User: The target is an acyl carrier protein from Gluconacetobacter: MREAAVSSRIAKRVRRIVAVQVGCERRAISLTDRIDELGLGNIDRLEIVLDCQRRFGVRVDGEFAWVTVADIIAAVRHGLDYQELEAA

The starting minibinder is: MTEAEKALEEGLRILKEASKDVLENGGNYSDEEKEELKELMREVGKATDDEETYKEFARYYEVIMNYIRAHQ

Predicted starting complex, target first:
């Protein structure tokens, strides 16, 4: 699977998770949206972490420092890369 | 120490003990107690404003919420 296609699938799923937390449609969530401007606090960030861990099967952390939705996608991608390394 | 700081420390202590109970004893919380824990975690999460305290809280949150969801 090409890296761009993998990244697109990750972004699509992350936007859905974020949209559930915000209470909106997935298409309303942009990668450049600021998490604080979406009204998401510490609990919402933790819920997003838990949902991402469950859906992708990875460990996710660093959510305290997240600024945008793109940061979430990067954290999930990092977790997937780490998991692949350990499985090898 | 301020009243707010005392409340945060007490909340973290309670969550730490609940997390330990879940991990060591499997937890045995009623539905009412589960709701009380969720409310406490909401209050502690709002009060947490530094990374070190947040990381401590996040560890307890994950353990407790995974337990609550598994035993709904």
């Amino acid at each position: 699977m090409r890296e761009a296609a993998v990244s697109s699938r990750i972004a699509k799923r992350v936007r859905r998770i974020v949209a559930v937390q915000v209470g909106c449609e997935r298409r309303a969530i942009s990668l450049t949206d600021r998490i604080d401007e979406l009204g998401l606090g510490n609990i919402d960030r933790l819920e997003i972490v838990l949902d991402c861990q469950r859906r992708f099967g990875v460990r996710v952390d660093g959510e305290f420092a997240w600024v945008t939705v793109a940061d979430i996608i990067a954290a999930v991608r990092h977790g997937l890369d780490y998991q692949e390394l350990e499985a090898a | 120490m301020t009243e707010a700081e005392k409340a945060l420390e007490e909340g973290l202590r309670i969550l730490k003990e609940a997390s330990k109970d879940v991990l060591e004893n499997g937890g045995n919380y009623s539905d009412e107690e589960k709701e009380e824990l969720k409310e406490l975690m909401r209050e502690v999460g709002k009060a947490t404003d530094d990374e070190e305290t947040y990381k401590e809280f996040a560890r307890y949150y994950e353990v407790i919420m995974n337990y609550i969801r598994a035993h709904q």

Reply: Every structure and outcome here is computed by a structural model, and none is verified by measurement.

User: Judge the variant with G45A and Y54H: does binding drop? Binder G45, in helix 2, makes a backbone hydrogen bond to target N42. Y54, in helix 3, lies against target N42, L46, E63 and F64, hydrogen-bonding to E63.

Reply: No, predicted binding climbs, making this the incumbent. A45 keeps the backbone bond, and its methyl group reaches target I43, probably adding hydrophobic contact. H54 keeps the E63 bond but leaves N42, while binder A58 loses contact with target L46. Either change could explain the gain.

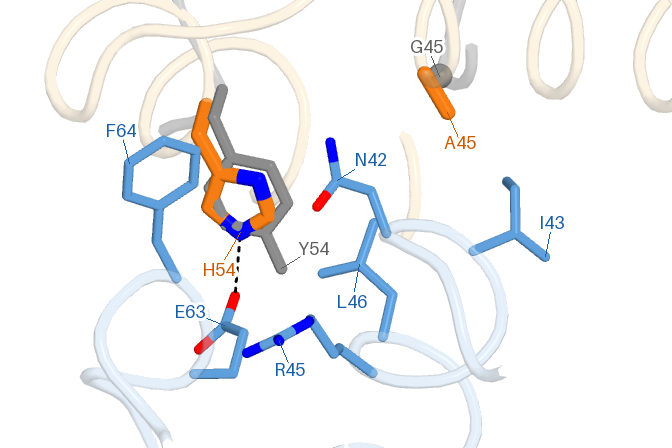
Y54H and G45A near target N42, I43, L46, E63 and F64, with old side chains gray, new ones orange and target residues blue. Here and below, any dashes link polar atoms that lie close in one sampled model; the text goes by what most predictions agree on, which may be fewer bonds.

User: With H54F, K55N and N66E in helix 3, does the binder hold on as well? H54 touches target L46, E63 and F64; the others have no steady contact.

Reply: Yes, even better in the model, so all three carry forward. F54 gives up the E63 hydrogen bond but regains target N42, and its nonpolar ring plausibly suits L46 and F64. E66 forms a salt bridge with target R54, which may also help. N55 makes no lasting contact.

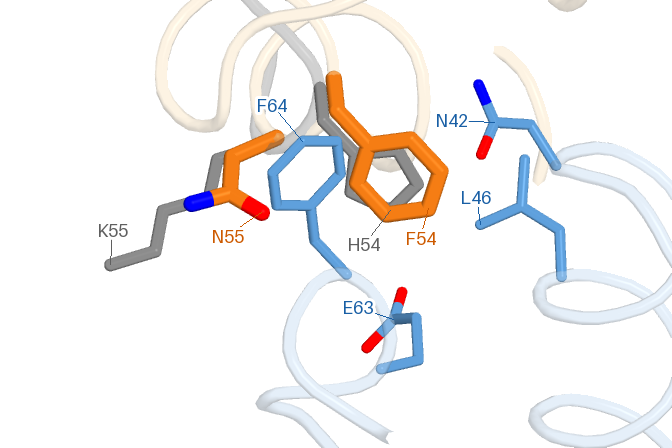
H54F and K55N near target N42, L46, E63 and F64.

User: Are E43K, T48I and M65R tolerated without loss of affinity? Binder E43, in helix 2, has no steady partner, loop residue T48 bonds to target N42 through its backbone, and M65, in helix 3, grazes target E47 and L50.

Reply: Yes, predicted affinity even improves, giving a new incumbent. R65 forms a salt bridge with E47 and rests on L50, so arginine's charged tip and long stem may both be useful. I48 keeps the backbone bond, and K43 stays off the target.

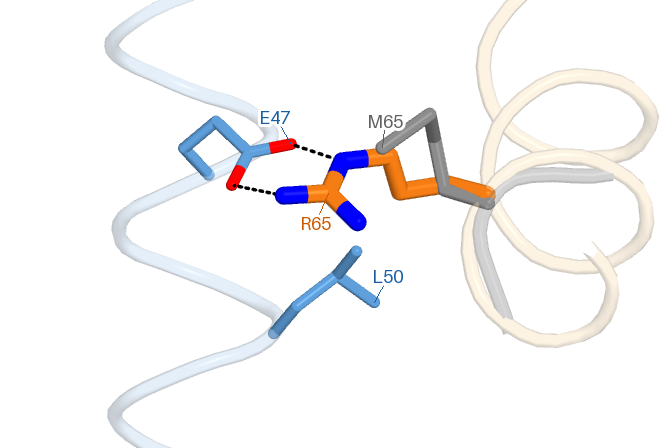
M65R beside target E47 and L50.

User: Should A45L, D50Y and Y61F bind worse than the incumbent? A45 touches target N42 and I43, and loop residue D50 skims target F64. Y61, in helix 3, contacts target I43, L46, E47 and L50, hydrogen-bonding to E47.

Reply: Yes, far worse by prediction, and the model cannot place the binder reliably. Leucine may crowd position 45, and phenylalanine lacks the hydroxyl that bonds to E47.

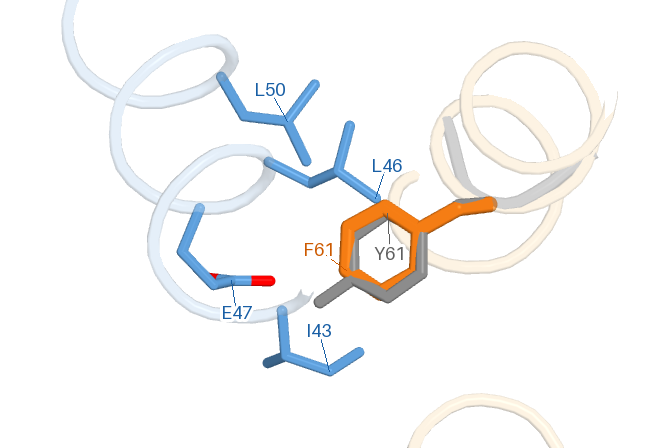
Y61F, overlaid on the incumbent's pose, near target I43, L46, E47 and L50.

User: Do E51Q and E66M leave affinity intact? E51, in helix 3, lies against target F64, and E66 now only brushes target L50.

Reply: No, predicted affinity drops sharply. Q51 still meets F64, while M66 has no steady partner. The binder's I48–N42, F54–L46 and E62–R59 contacts with the target disappear, though A58–L46 and R69–E47 form. Removing two negative charges may unsettle the fit, but the local contacts don't show how.

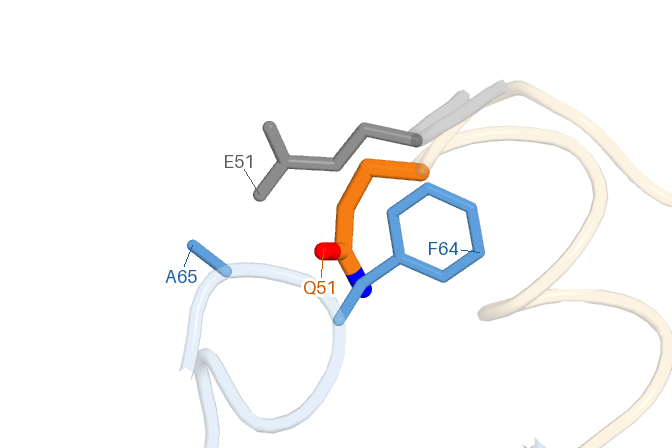
E51Q beside target F64 and A65.

User: Judge E51L with A58M: does binding drop? E51 rests on target F64, and A58, in helix 3, lightly touches target L46 and E63.

Reply: Yes, predicted binding drops steeply, with no dependable pose. Methionine may fit poorly at 58, or losing glutamate at 51 may be the cost.

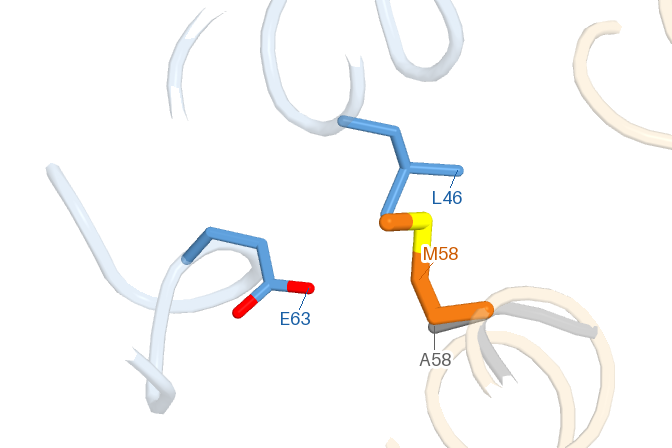
A58M, overlaid on the incumbent's pose, near target L46 and E63.

User: Does the binder hold on as well with F54H, E62S and E66R? F54 contacts target N42, L46, E63 and F64. E62, in helix 3, touches target L50 and pairs with target R59; E66 grazes L50.

Reply: No, it is expected to hold less well. H54 restores the E63 hydrogen bond, but S62 loses the salt bridge and R66 finds no partner. The binder's I48–N42 and Y61–L50 contacts also go, while A58 meets L46. The lost salt bridge is a plausible cause.

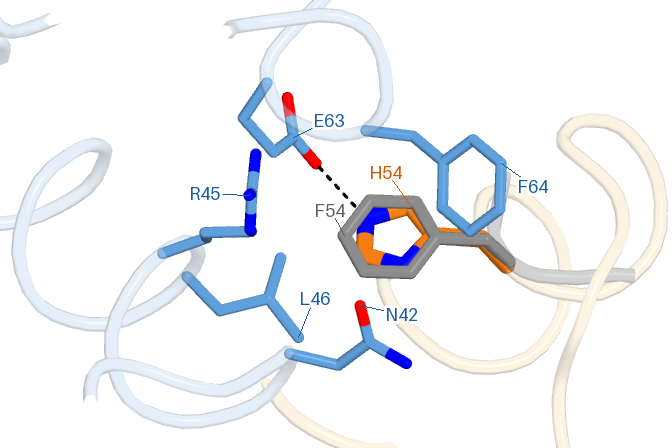
F54H among target N42, R45, L46, E63 and F64.

User: Are F54Y and R65K tolerated? F54 sits by target L46 and F64, and R65 contacts target E47 and L50.

Reply: No, much predicted affinity is lost, and the pose becomes uncertain. Tyrosine fits at 54 in the starting design, so suspicion leans toward lysine, which is shorter than arginine and offers fewer hydrogen bonds. Neither change is isolated, though.

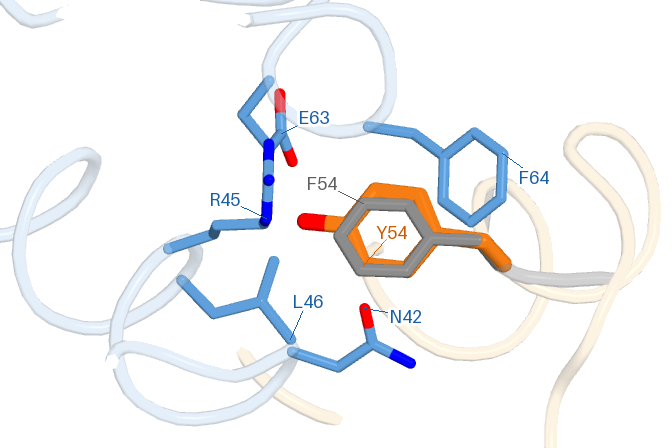
F54Y, overlaid on the incumbent's pose, near target N42, L46, E63 and F64.

User: Should E51I with F57M bind worse? E51 touches target F64, and F57, in helix 3, covers target I43 and L46.

Reply: Yes, it is predicted to be far worse, without a trustworthy pose. Flexible methionine may cover that hydrophobic pair less well than a ring, and branched isoleucine is less suited to a helix than glutamate.

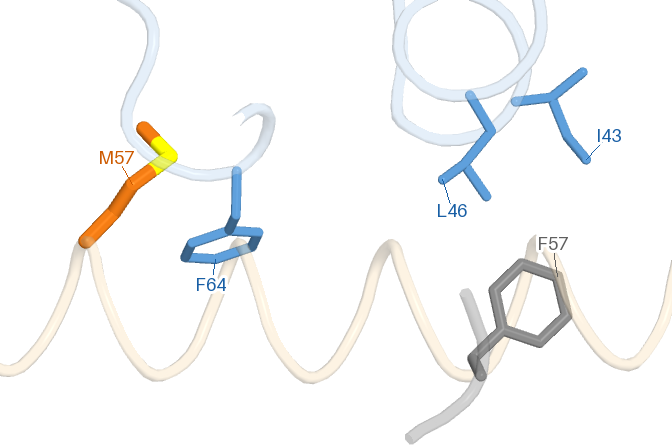
F57M, overlaid on the incumbent's pose, near target I43, L46 and F64.

User: Do F54I and Y61L leave affinity intact? Both rings touch target L46, with F54 also reaching F64 and Y61 bonding to E47.

Reply: No, computed affinity falls heavily, and no reliable arrangement emerges. Both replacements are hydrophobic, which suggests the rings' shape or the tyrosine hydroxyl matters too.

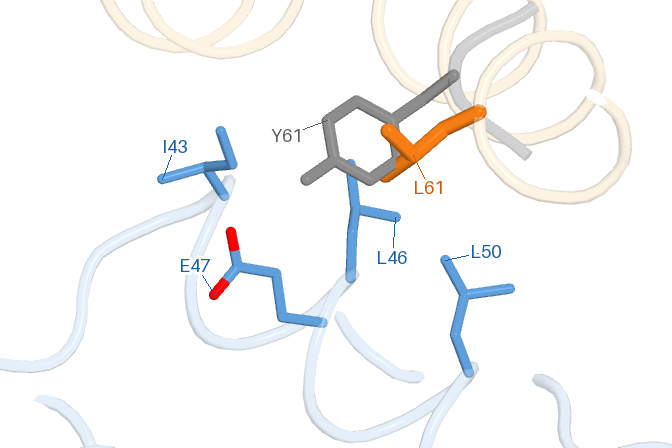
Y61L near target I43, L46, E47 and L50.

User: Judge E51N, F57I and E66R: does binding drop? The old residues meet target F64, target I43 and L46, and, faintly, target L50, respectively.

Reply: Yes, modelled binding drops greatly, leaving the placement unresolved. The shorter side chains at 51 and 57 may leave gaps, though R66 could contribute.

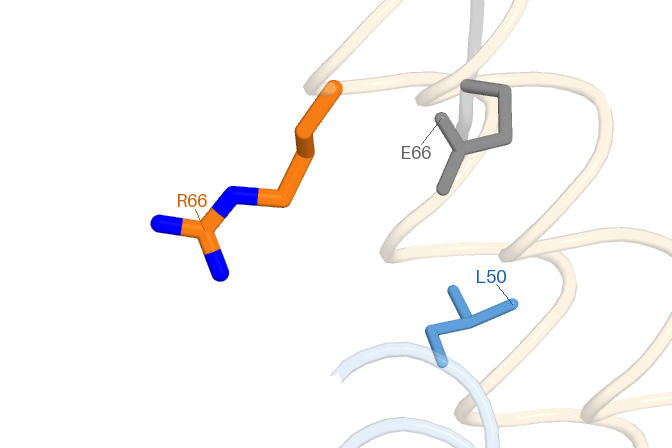
E66R, overlaid on the incumbent's pose, near target L50.

User: With F54R, A58L and Y61F, does it hold on as well? F54 and Y61 flank target L46, A58 skims it, and Y61 bonds to target E47.

Reply: No, it holds less well in the model, and the pose shifts. Binder R54 pairs with target E63, touches D61 and bonds to the V60 backbone. L58 contacts target L46 and L50, while F61 loses the E47 bond. Binder E51 leaves target F64 and approaches the like-charged D61, and the binder's I48–N42 and E62–R59 links break. The new contacts apparently fail to repay these losses.

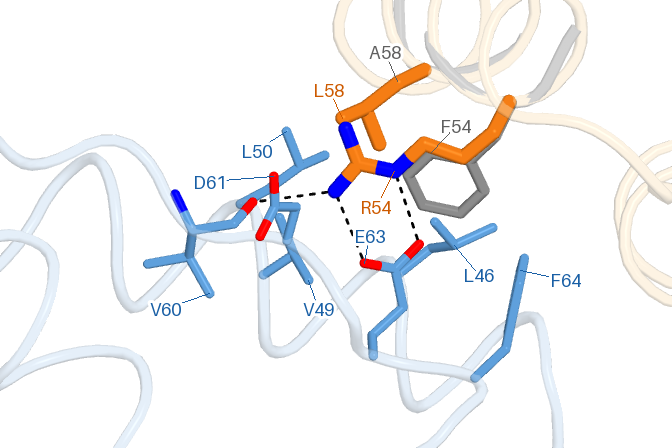
F54R and A58L near target L46, L50, V60, D61 and E63, with the incumbent overlaid on the new pose.

User: Are E9A and K16E in helix 1, plus Y29F in a loop, tolerated? None of these positions steadily touches the target.

Reply: Yes, predicted affinity is about unchanged, and the incumbent stays. The new residues make no steady contact either, which likely explains it.

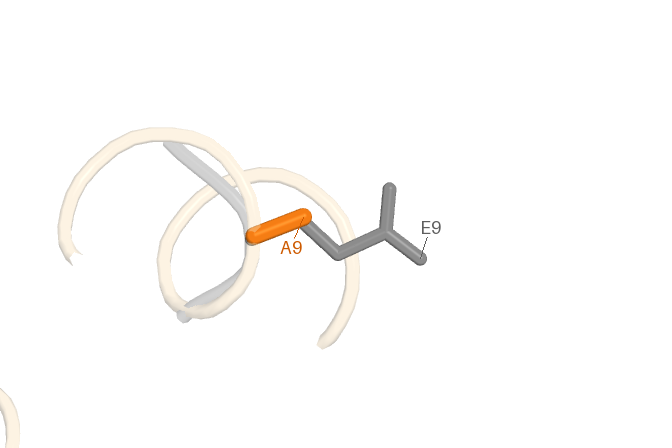
E9A, with no target residue close enough to draw.

User: Should I48K, E51H and R65E bind worse? I48 bonds to target N42, E51 touches target F64, and R65 pairs with target E47.

Reply: Yes, far worse in prediction, with no convincing pose. Glutamate at 65 would face the negative E47, probably turning attraction into repulsion, although the other changes may share the blame.

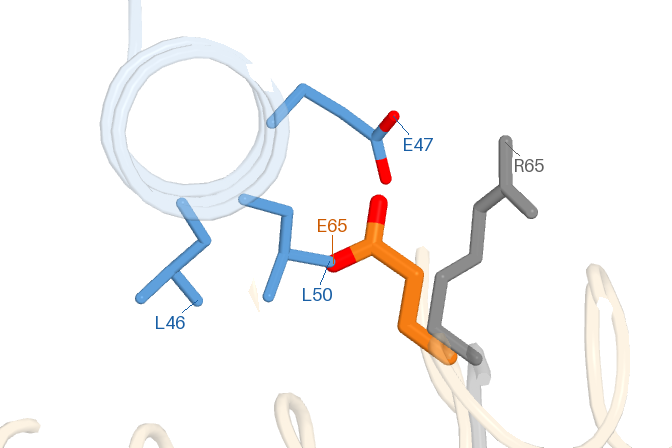
R65E, overlaid on the incumbent's pose, near target L46, E47 and L50.

User: Do A45I, F57E and E62G leave affinity intact? A45 and F57 touch target I43, F57 also L46, and E62 pairs with target R59.

Reply: No, expected affinity plunges, and the binder has no settled position. E57 would put charge against a hydrophobic patch, G62 removes a salt bridge and may loosen the helix, and I45 may be too bulky.

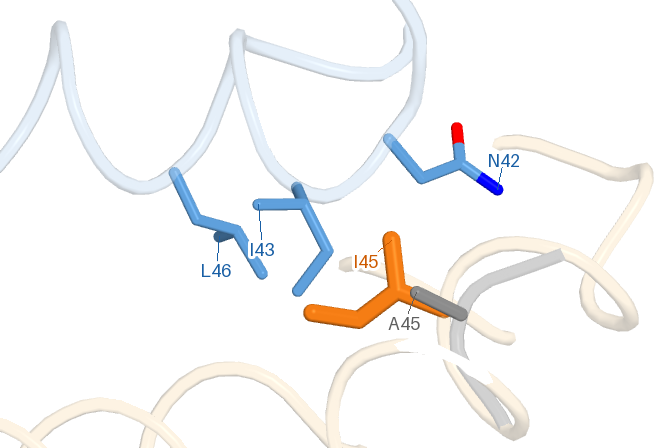
A45I, overlaid on the incumbent's pose, near target N42, I43 and L46.

User: Judge A45L with I48V: does binding drop? Both old residues make backbone bonds to target N42, and A45 touches target I43.

Reply: Yes, predicted binding drops a long way, and the pose is doubtful. Position 48 accommodates both threonine and isoleucine, so crowding by L45 seems the likelier cause.

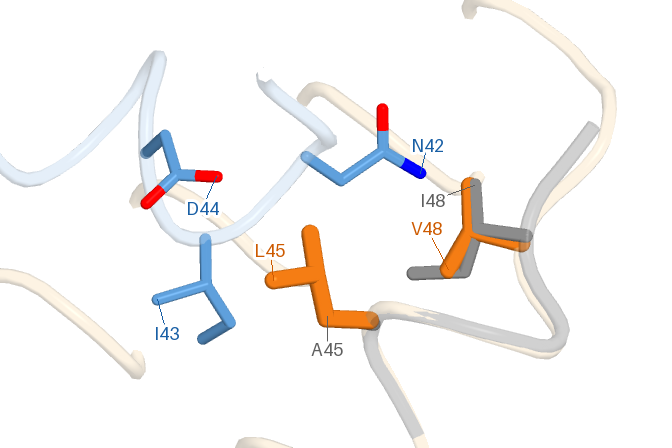
A45L and I48V, overlaid on the incumbent's pose, near target N42, I43 and D44.

User: Which design is best overall, and what does this target want?

Reply: The third variant, predicted to bind far better than the start, carries E43K, G45A, T48I, Y54F, K55N, M65R and N66E: MTEAEKALEEGLRILKEASKDVLENGGNYSDEEKEELKELMRKVAKAIDDEETFNEFARYYEVIREYIRAHQ

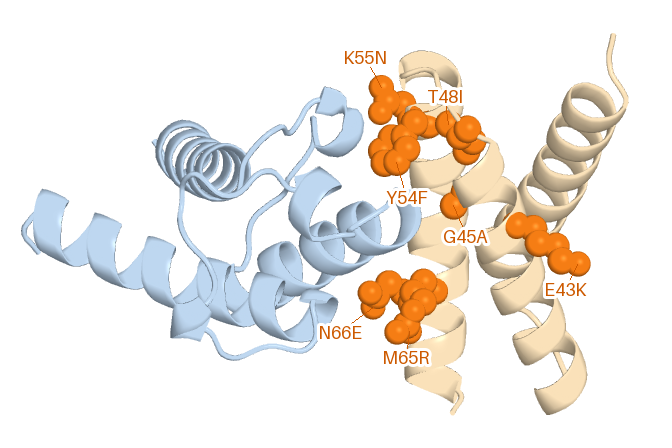
The final complex, with the target pale blue, the binder pale orange and side chains differing from the start as orange spheres.

The predictions favor aromatic binder residues F54, F57 and Y61 over the hydrophobic patch of target I43, L46, L50 and F64. Around them, they favor binder Y61 and R65 bonding to target E47, and binder E62 pairing with target R59. Binder positions 45 and 48 hold target N42 through their backbones, with a small alanine preferred at 45. Glutamate at binder 51 rests on target F64, and every variant replacing it fares far worse, for unclear reasons.

The predictions argue against bulk at 45, non-aromatic replacements for the three rings, negative charge at 57 or 65, and removing the acid at 62. Because the changes always come in groups, each single-position preference remains an inference.